Q: The target is SH3 domain-binding glutamic acid-rich-like protein from ladybird beetles (Coccinellidae), and the binder is a 91-residue minibinder.

Target sequence: MVVKVYVSEVSGSNEIRERQSIVLLALKSKKIDYEVIDITVDDKAKQFMQNNAIKFGGTSFNSHPVYPLPPQIFNEEEYCGDFGAFEVANENNLLPDFLKL

Starting binder: SIQRLAKRYARLLSRRADKAQAKAAAAPGDPDVAFTDETLQNIMEDAADEIIEAGDAESGLSDAEVAELRRKFKNIQDTYRIELNAFSDNQ

The predicted pose of the binder on its target:
Amino acid sequence: MVVKVYVSEVSGSNEIRERQSIVLLALKSKKIDYEVIDITVDDKAKQFMQNNAIKFGGTSFNSHPVYPLPPQIFNEEEYCGDFGAFEVANENNLLPDFLKL
Amino acid sequence: SIQRLAKRYARLLSRRADKAQAKAAAAPGDPDVAFTDETLQNIMEDAADEIIEAGDAESGLSDAEVAELRRKFKNIQDTYRIELNAFSDNQ
């Protein structure tokens, strides 16, 4: 089982860049194995994230995005949640349950 | 390769867009350095032409490869705009 974090490595949004950094640093600090999947240049990964993520994860400048915004977290192909759900799980020490580990 | 040139494009776009946004932030209200949709579009188009020219010079690009690169660049542009969302009516 591999945790997969879908990101835009080249994002125009500082909020998204910061959210992605927070997720990846939290996973690294807790020594959770993960793979980063960059949707910036990977059309199939972008389509998978758009079609399978449930939470859209609006930002200050895009409260109703037209598709789910990164970061989006999966365990293999099974959806875990967006940044907001990740942060709640991390704050409550429930990351293993959230990540379906 | 197509994937490597697409990554170079994305990084170049980001670097130039960041620079343009910083310049606009340093002079708020100055129309000469404002970060507008036209500013971003010019950055996106100039970077695309530069990456294609560089790729062609390095290894030659077929018409089909140029077309595929431009399709990838368009997808990168669309994602960048959606995530930035600085120019929509909802802003």

Where do they meet?

A: Binder helices 1 and 3 lie against the target's Ser8 to Gly12 loop and Val41, with the target's charged Arg17, Asp43 and Lys46 nearby. Structures and outcomes alike are computed, so predictions rather than assays decide each call.

Q: The first step is Q91L, at a terminal binder glutamine with no stable target contact. Keep, cut, or indifferent?

A: Indifferent; predicted binding is flat. Leucine finds no lasting partner either, and the starting binder remains the working design.

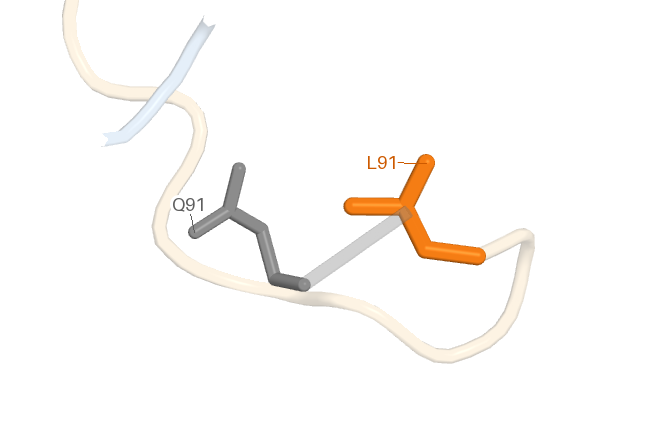
Q91L, with the old side chain gray and the new one orange; target residues, blue in close-ups, are too distant to appear here. Throughout, dashed lines are the polar contacts of just the one model drawn; the discussion ignores those that don't recur across predictions.

Q: Give a verdict on Q91W, at that same free end: tighter, looser, or same binding?

A: Looser, by prediction, so Gln91 stays. Tryptophan does not engage the target either, and the contacts leave the loss unexplained.

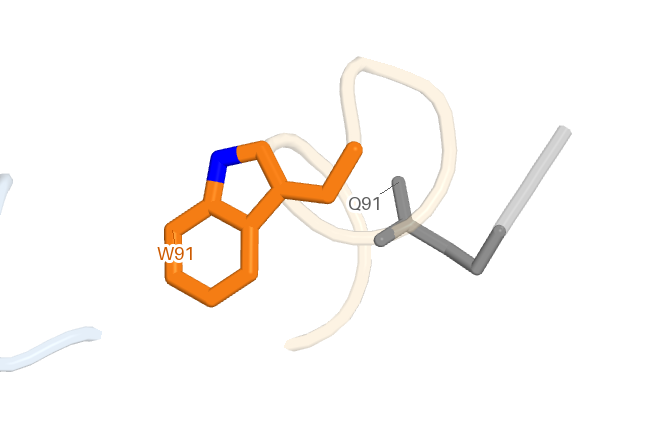
Q91W, with no target residue near enough to draw.

Q: Binder Ser14 hydrogen-bonds to target Arg17, and binder Asp18 forms a salt bridge with it. Does S14Q/D18E reduce affinity?

A: No, predicted affinity seems to increase, and both substitutions enter the working design. Gln14 rests on target Val10 and hydrogen-bonds to the backbone of target Ser11, while Glu18 keeps the salt bridge. Binder Arg71 also pairs with target Asp43. Longer side chains may span the gap better, though neither can be credited alone.

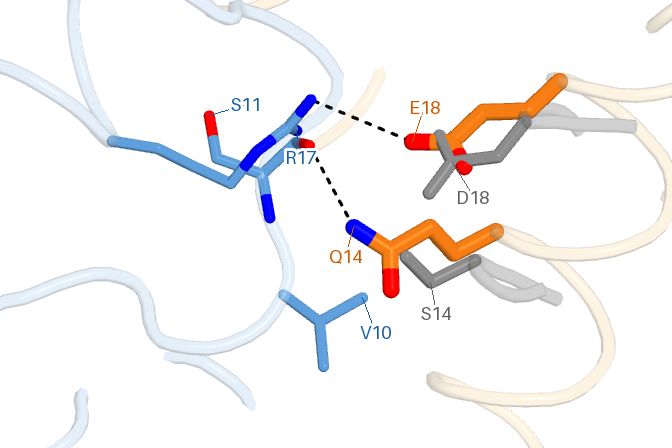
S14Q/D18E with target Val10, Ser11 and Arg17.

Q: Binder Tyr80 lies on target Ser11 and Gly12. Binder Glu83 hydrogen-bonds to target Ser8 and Ser11 and touches Ile16 and Pro70. Your call on Y80F/E83D?

A: Cut; predicted binding worsens sharply. The binder can no longer be placed reliably, so contacts cannot say whether the lost hydroxyl or the shorter acid is responsible.

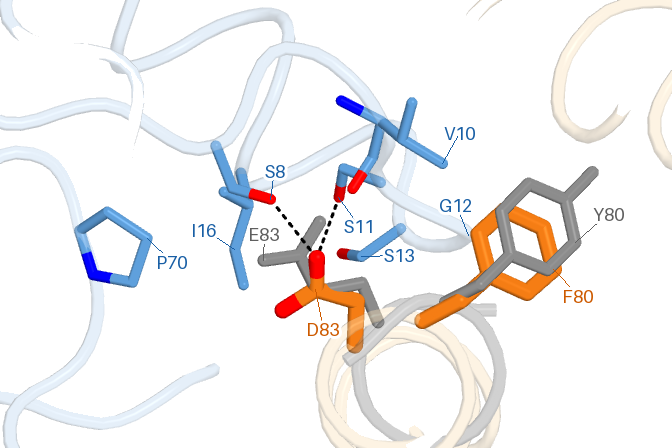
Y80F/E83D with target Ser8, Ser11, Gly12, Ile16 and Pro70.

Q: E83P alone gives up that glutamate's bonds to the target serines. Tighter, looser, or same?

A: Tighter in the prediction, and it is carried forward. The binder shifts, with Pro83 against target Gly12, Ser13 and Ile16 and its backbone bonded to target Asn62. Binder Ile76 gains target Val10 and Val41, though some helix 1 packing is lost. Proline often disrupts helices, but near this helix's end its compact ring may allow a better seating.

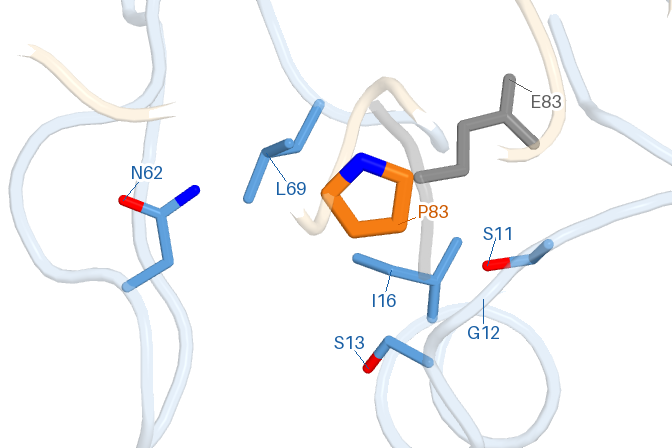
E83P with target Gly12, Ser13, Ile16 and Asn62.

Q: Binder Ala10 grazes target Val10 and Thr40. Binder Asn85 bonds through its backbone to target Asn62 and Val66, and leans on the latter. Does A10W/N85S reduce affinity?

A: Yes, predicted affinity falls steeply, and no dependable arrangement emerges. Tryptophan may be too bulky there, but its effect is not separated from serine's.

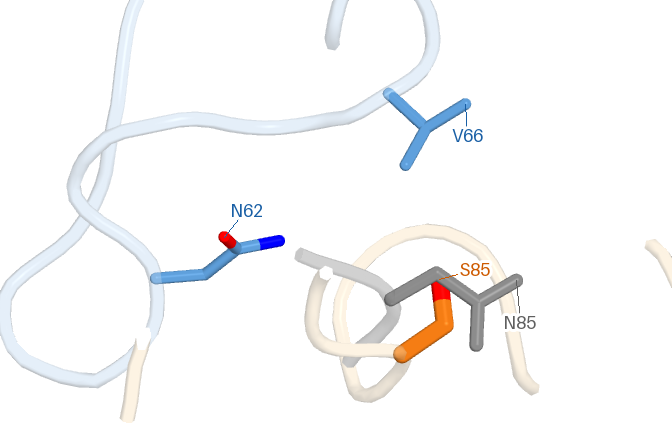
N85S with target Asn62 and Val66.

Q: Binder Tyr80 now covers target Val10 to Gly12, with a backbone bond to Gly12, and binder Pro83 sits against target Ile16. Keep or cut Y80F/P83Y?

A: Cut; modelled binding is far worse. Phe80 covers the same residues but loses the backbone bond. Tyr83 reaches target Leu69 and Pro70 and bonds to the backbone of Pro68. The binder shifts, perhaps to accommodate that larger ring, and its Asn85 lets go of target Asn62.

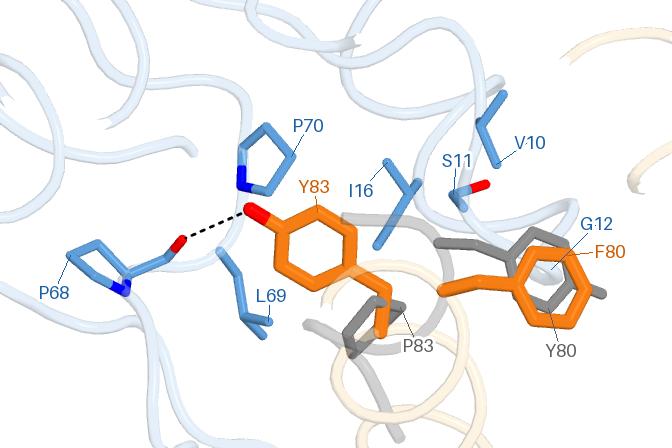
Y80F/P83Y with target Val10, Gly12, Ile16, Pro68, Leu69 and Pro70.

Q: Y80F/A86N changes that same tyrosine along with binder Ala86, which only brushes target Asn62 and His64 to Val66. Your verdict?

A: Tighter, as computed, and the pair joins the working design. Phe80 retains the packing and backbone bond, Asn86 bonds to the backbone of target His64, and binder Gln21 gains a bond to target Gly12. Neither substitution is isolated, but the hydroxyl looks dispensable, which points to position 83 in the earlier losses involving Y80F.

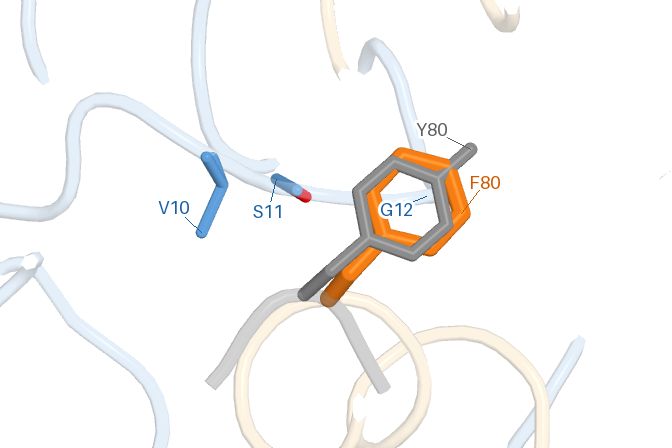
Y80F with target Val10, Ser11 and Gly12.

Q: Binder Gln21 bonds to the backbone of target Gly12, and binder Leu84 rests against target Gly12 and Phe61. Does Q21K/L84E reduce affinity?

A: Yes, expected affinity drops greatly, and the binder's placement becomes uncertain. A charge in leucine's nonpolar spot is plausibly costly, though the lysine may contribute.

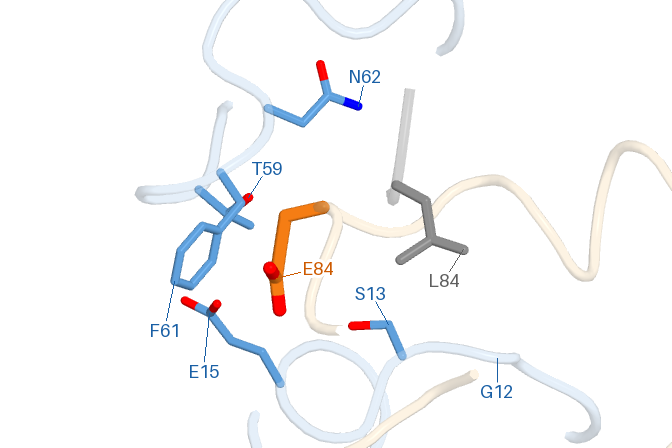
L84E with target Gly12, Ser13, Glu15 and Phe61.

Q: Give me a call on N86D, replacing the binder asparagine bonded to target His64.

A: Indifferent; computed binding is level, so Asn86 stays. Aspartate makes no persistent contact, suggesting that this hydrogen bond contributes little.

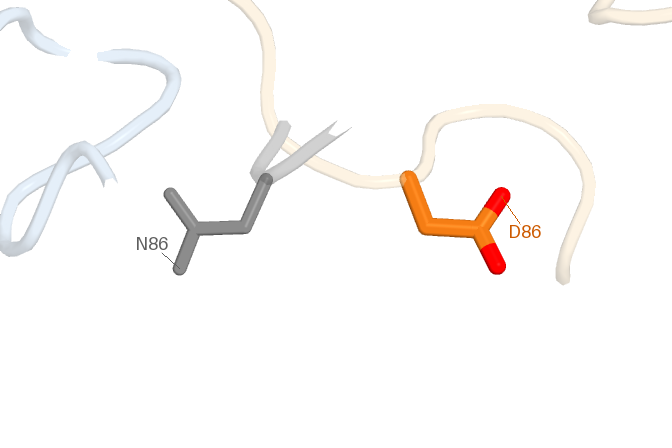
N86D, with no target residue close enough to show.

Q: L84Q alone replaces the binder leucine lying against target Gly12 and Phe61. Tighter, looser, or same?

A: Much looser, by prediction. Gln84 still touches target Gly12 and even bonds to its backbone, but the Phe61 contact disappears, as do nearby backbone bonds to target Thr59 and Asn62. A new hydrogen bond apparently cannot replace leucine's hydrophobic fit.

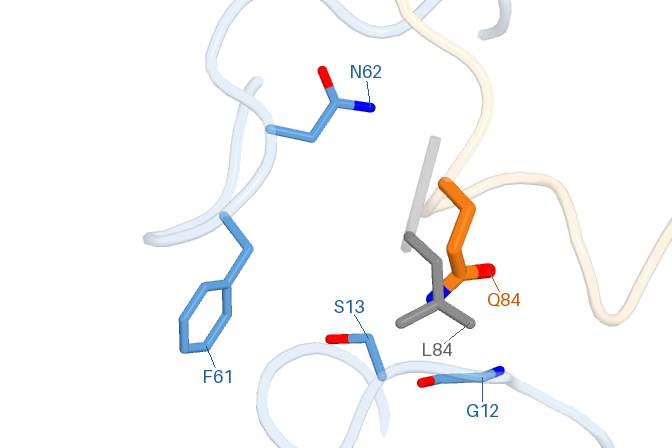
L84Q with target Gly12, Ser13, Phe61 and Asn62.

Q: Does A10Y, at the binder alanine skimming target Val10 and Thr40, reduce affinity?

A: Yes, modelled affinity decreases sharply, with no trustworthy placement. This substitution stands alone, so position 10 probably lacks room for a large ring. Light contact need not mean spare space.

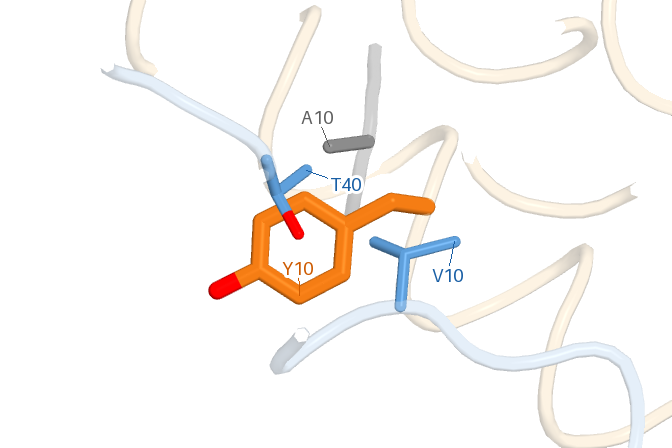
A10Y with target Val10 and Thr40.

Q: A10L/N75L changes that alanine and binder Asn75, whose backbone bonds to target Lys46. Keep, cut, or indifferent?

A: Cut; predicted binding is far poorer, and the complex is uncertain. Crowding at position 10 would fit the tryptophan and tyrosine results, but Leu75 could also matter.

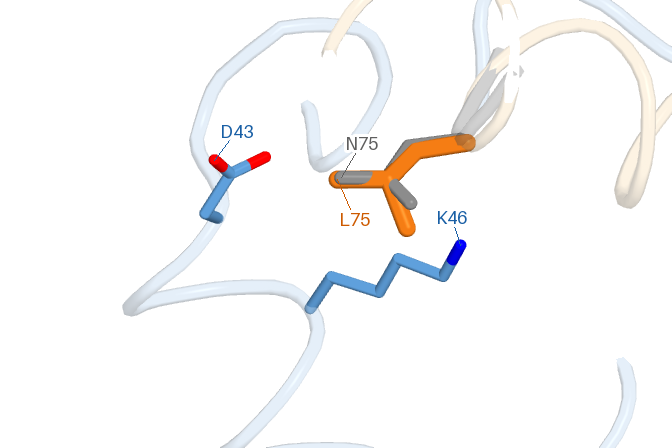
N75L with target Asp43 and Lys46.

Q: Binder Glu18 lies along target Arg17 in a salt bridge, and binder Gln21 bonds to target Gly12. Your verdict on E18D/Q21F?

A: Looser in the prediction. Asp18 keeps the salt bridge without the packing, and Phe21, whose side chain cannot donate that hydrogen bond, finds no steady partner. Either loss could explain the result.

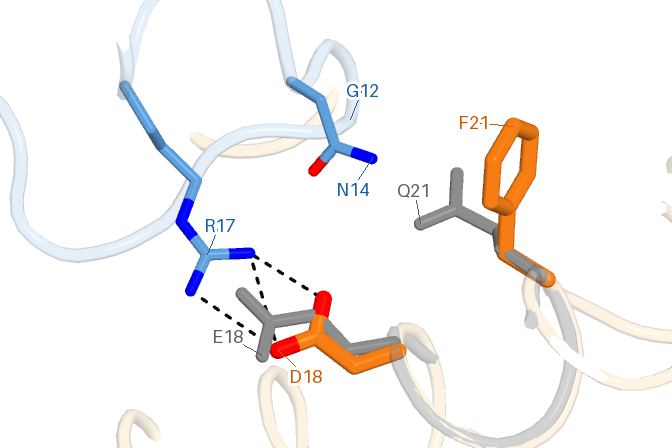
E18D/Q21F with target Gly12, Asn14 and Arg17.

Q: Binder Gln14 and Thr79 both touch target Val10, and bond to target Ser11 and Lys46 respectively. Does Q14Y/T79W reduce affinity?

A: Yes, computed affinity falls a long way. The binder has no reliable position, so it is only an inference that one or both rings overcrowd the interface.

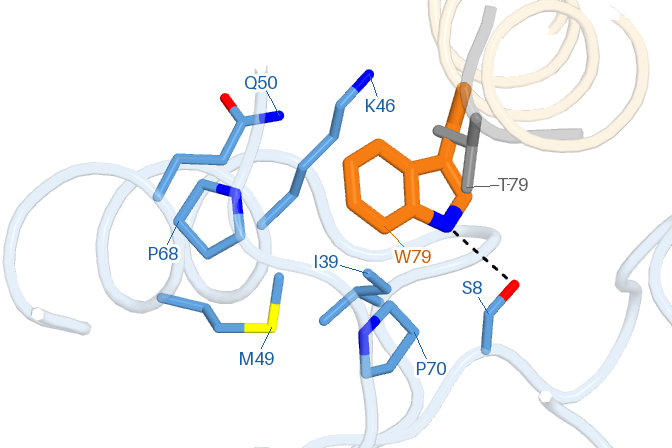
T79W with target Ser8, Ile39, Lys46, Met49 and Gln50.

Q: What is the call on T79Q, at that same threonine beside target Val10 and Lys46?

A: Indifferent; predicted binding hardly moves, and Thr79 stays. Gln79 bonds to target Ser8 and the Thr40 backbone and touches Val10, Ile39 and Lys46. Losses elsewhere, including binder Ile76 against target Val41, may offset those gains.

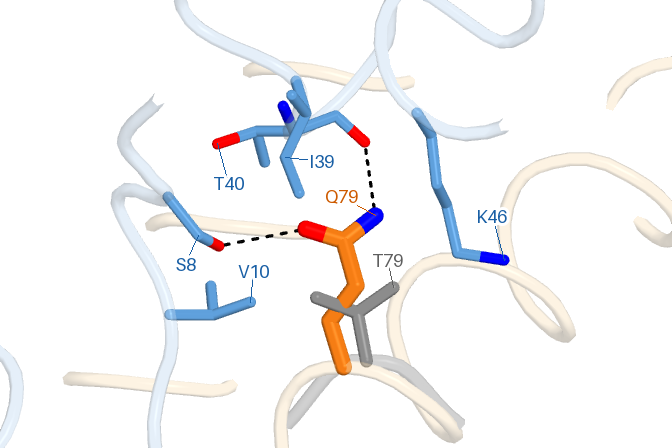
T79Q with target Ser8, Val10, Ile39, Thr40 and Lys46.

Q: Binder Lys72 forms a salt bridge with target Asp43. Is K72R tighter, looser, or the same?

A: Looser, as modelled. Arginine keeps the charge but has no lasting target contact, perhaps because its longer, broader side chain fits this spacing poorly.

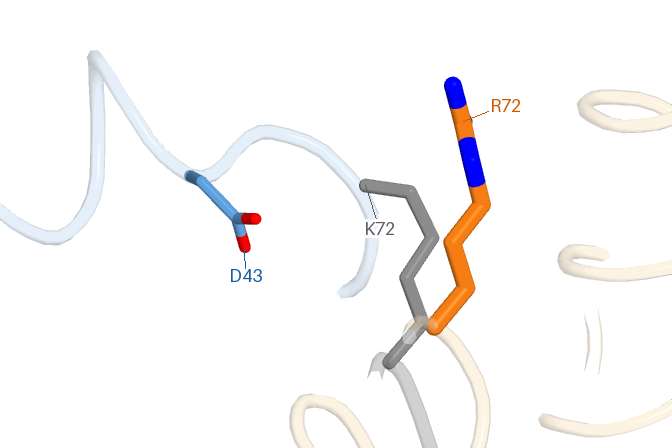
K72R with target Asp43.

Q: K72D/F80L changes that bridging lysine and the binder ring covering target Val10 to Gly12. Does it reduce affinity?

A: Yes, predicted affinity drops heavily, leaving no credible placement. Aspartate may repel target Asp43, and leucine may cover the loop less well than a flat ring; the effects cannot be separated.

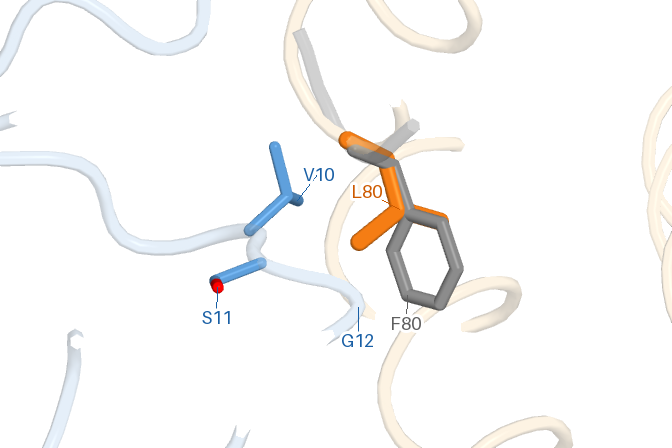
F80L with target Val10, Ser11 and Gly12.

Q: Which design is best overall?

A: The working design carrying S14Q/D18E/Y80F/E83P/A86N. It is predicted to bind far better than the start, with a confidently modelled interface.

Final binder: SIQRLAKRYARLLQRRAEKAQAKAAAAPGDPDVAFTDETLQNIMEDAADEIIEAGDAESGLSDAEVAELRRKFKNIQDTFRIPLNNFSDNQ

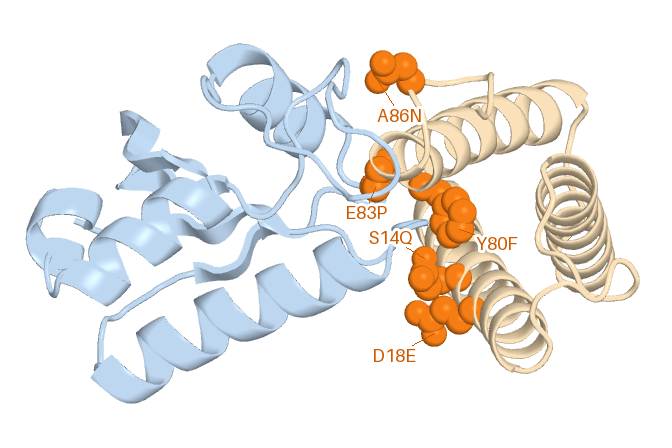
The whole final complex, with the target pale blue, the binder pale orange and side chains that differ from the start as orange spheres.

Q: What does this target want from a binder?

A: The predictions favor a close, largely nonpolar fit from helix 3: Ile76 against target Val10 and Val41, an aromatic ring at 80 over target Val10 to Gly12, compact Pro83 against target Ile16 and Leu69, and hydrophobic Leu84 beside target Phe61.

Around that core, they favor polar side chains of suitable reach: binder Gln14 and Gln21 for the target loop's backbone, binder Glu18 for target Arg17, and binder Lys72 for target Asp43. Binder position 79 accepts threonine or glutamine, and 86 asparagine or aspartate.

They argue against bulk at binder position 10, polar residues at 84 and arginine at 72. Less certainly, since these come only in paired substitutions, they also disfavor aspartate or tyrosine at 83, an acid at 72, and large rings at 14, 21 and 79.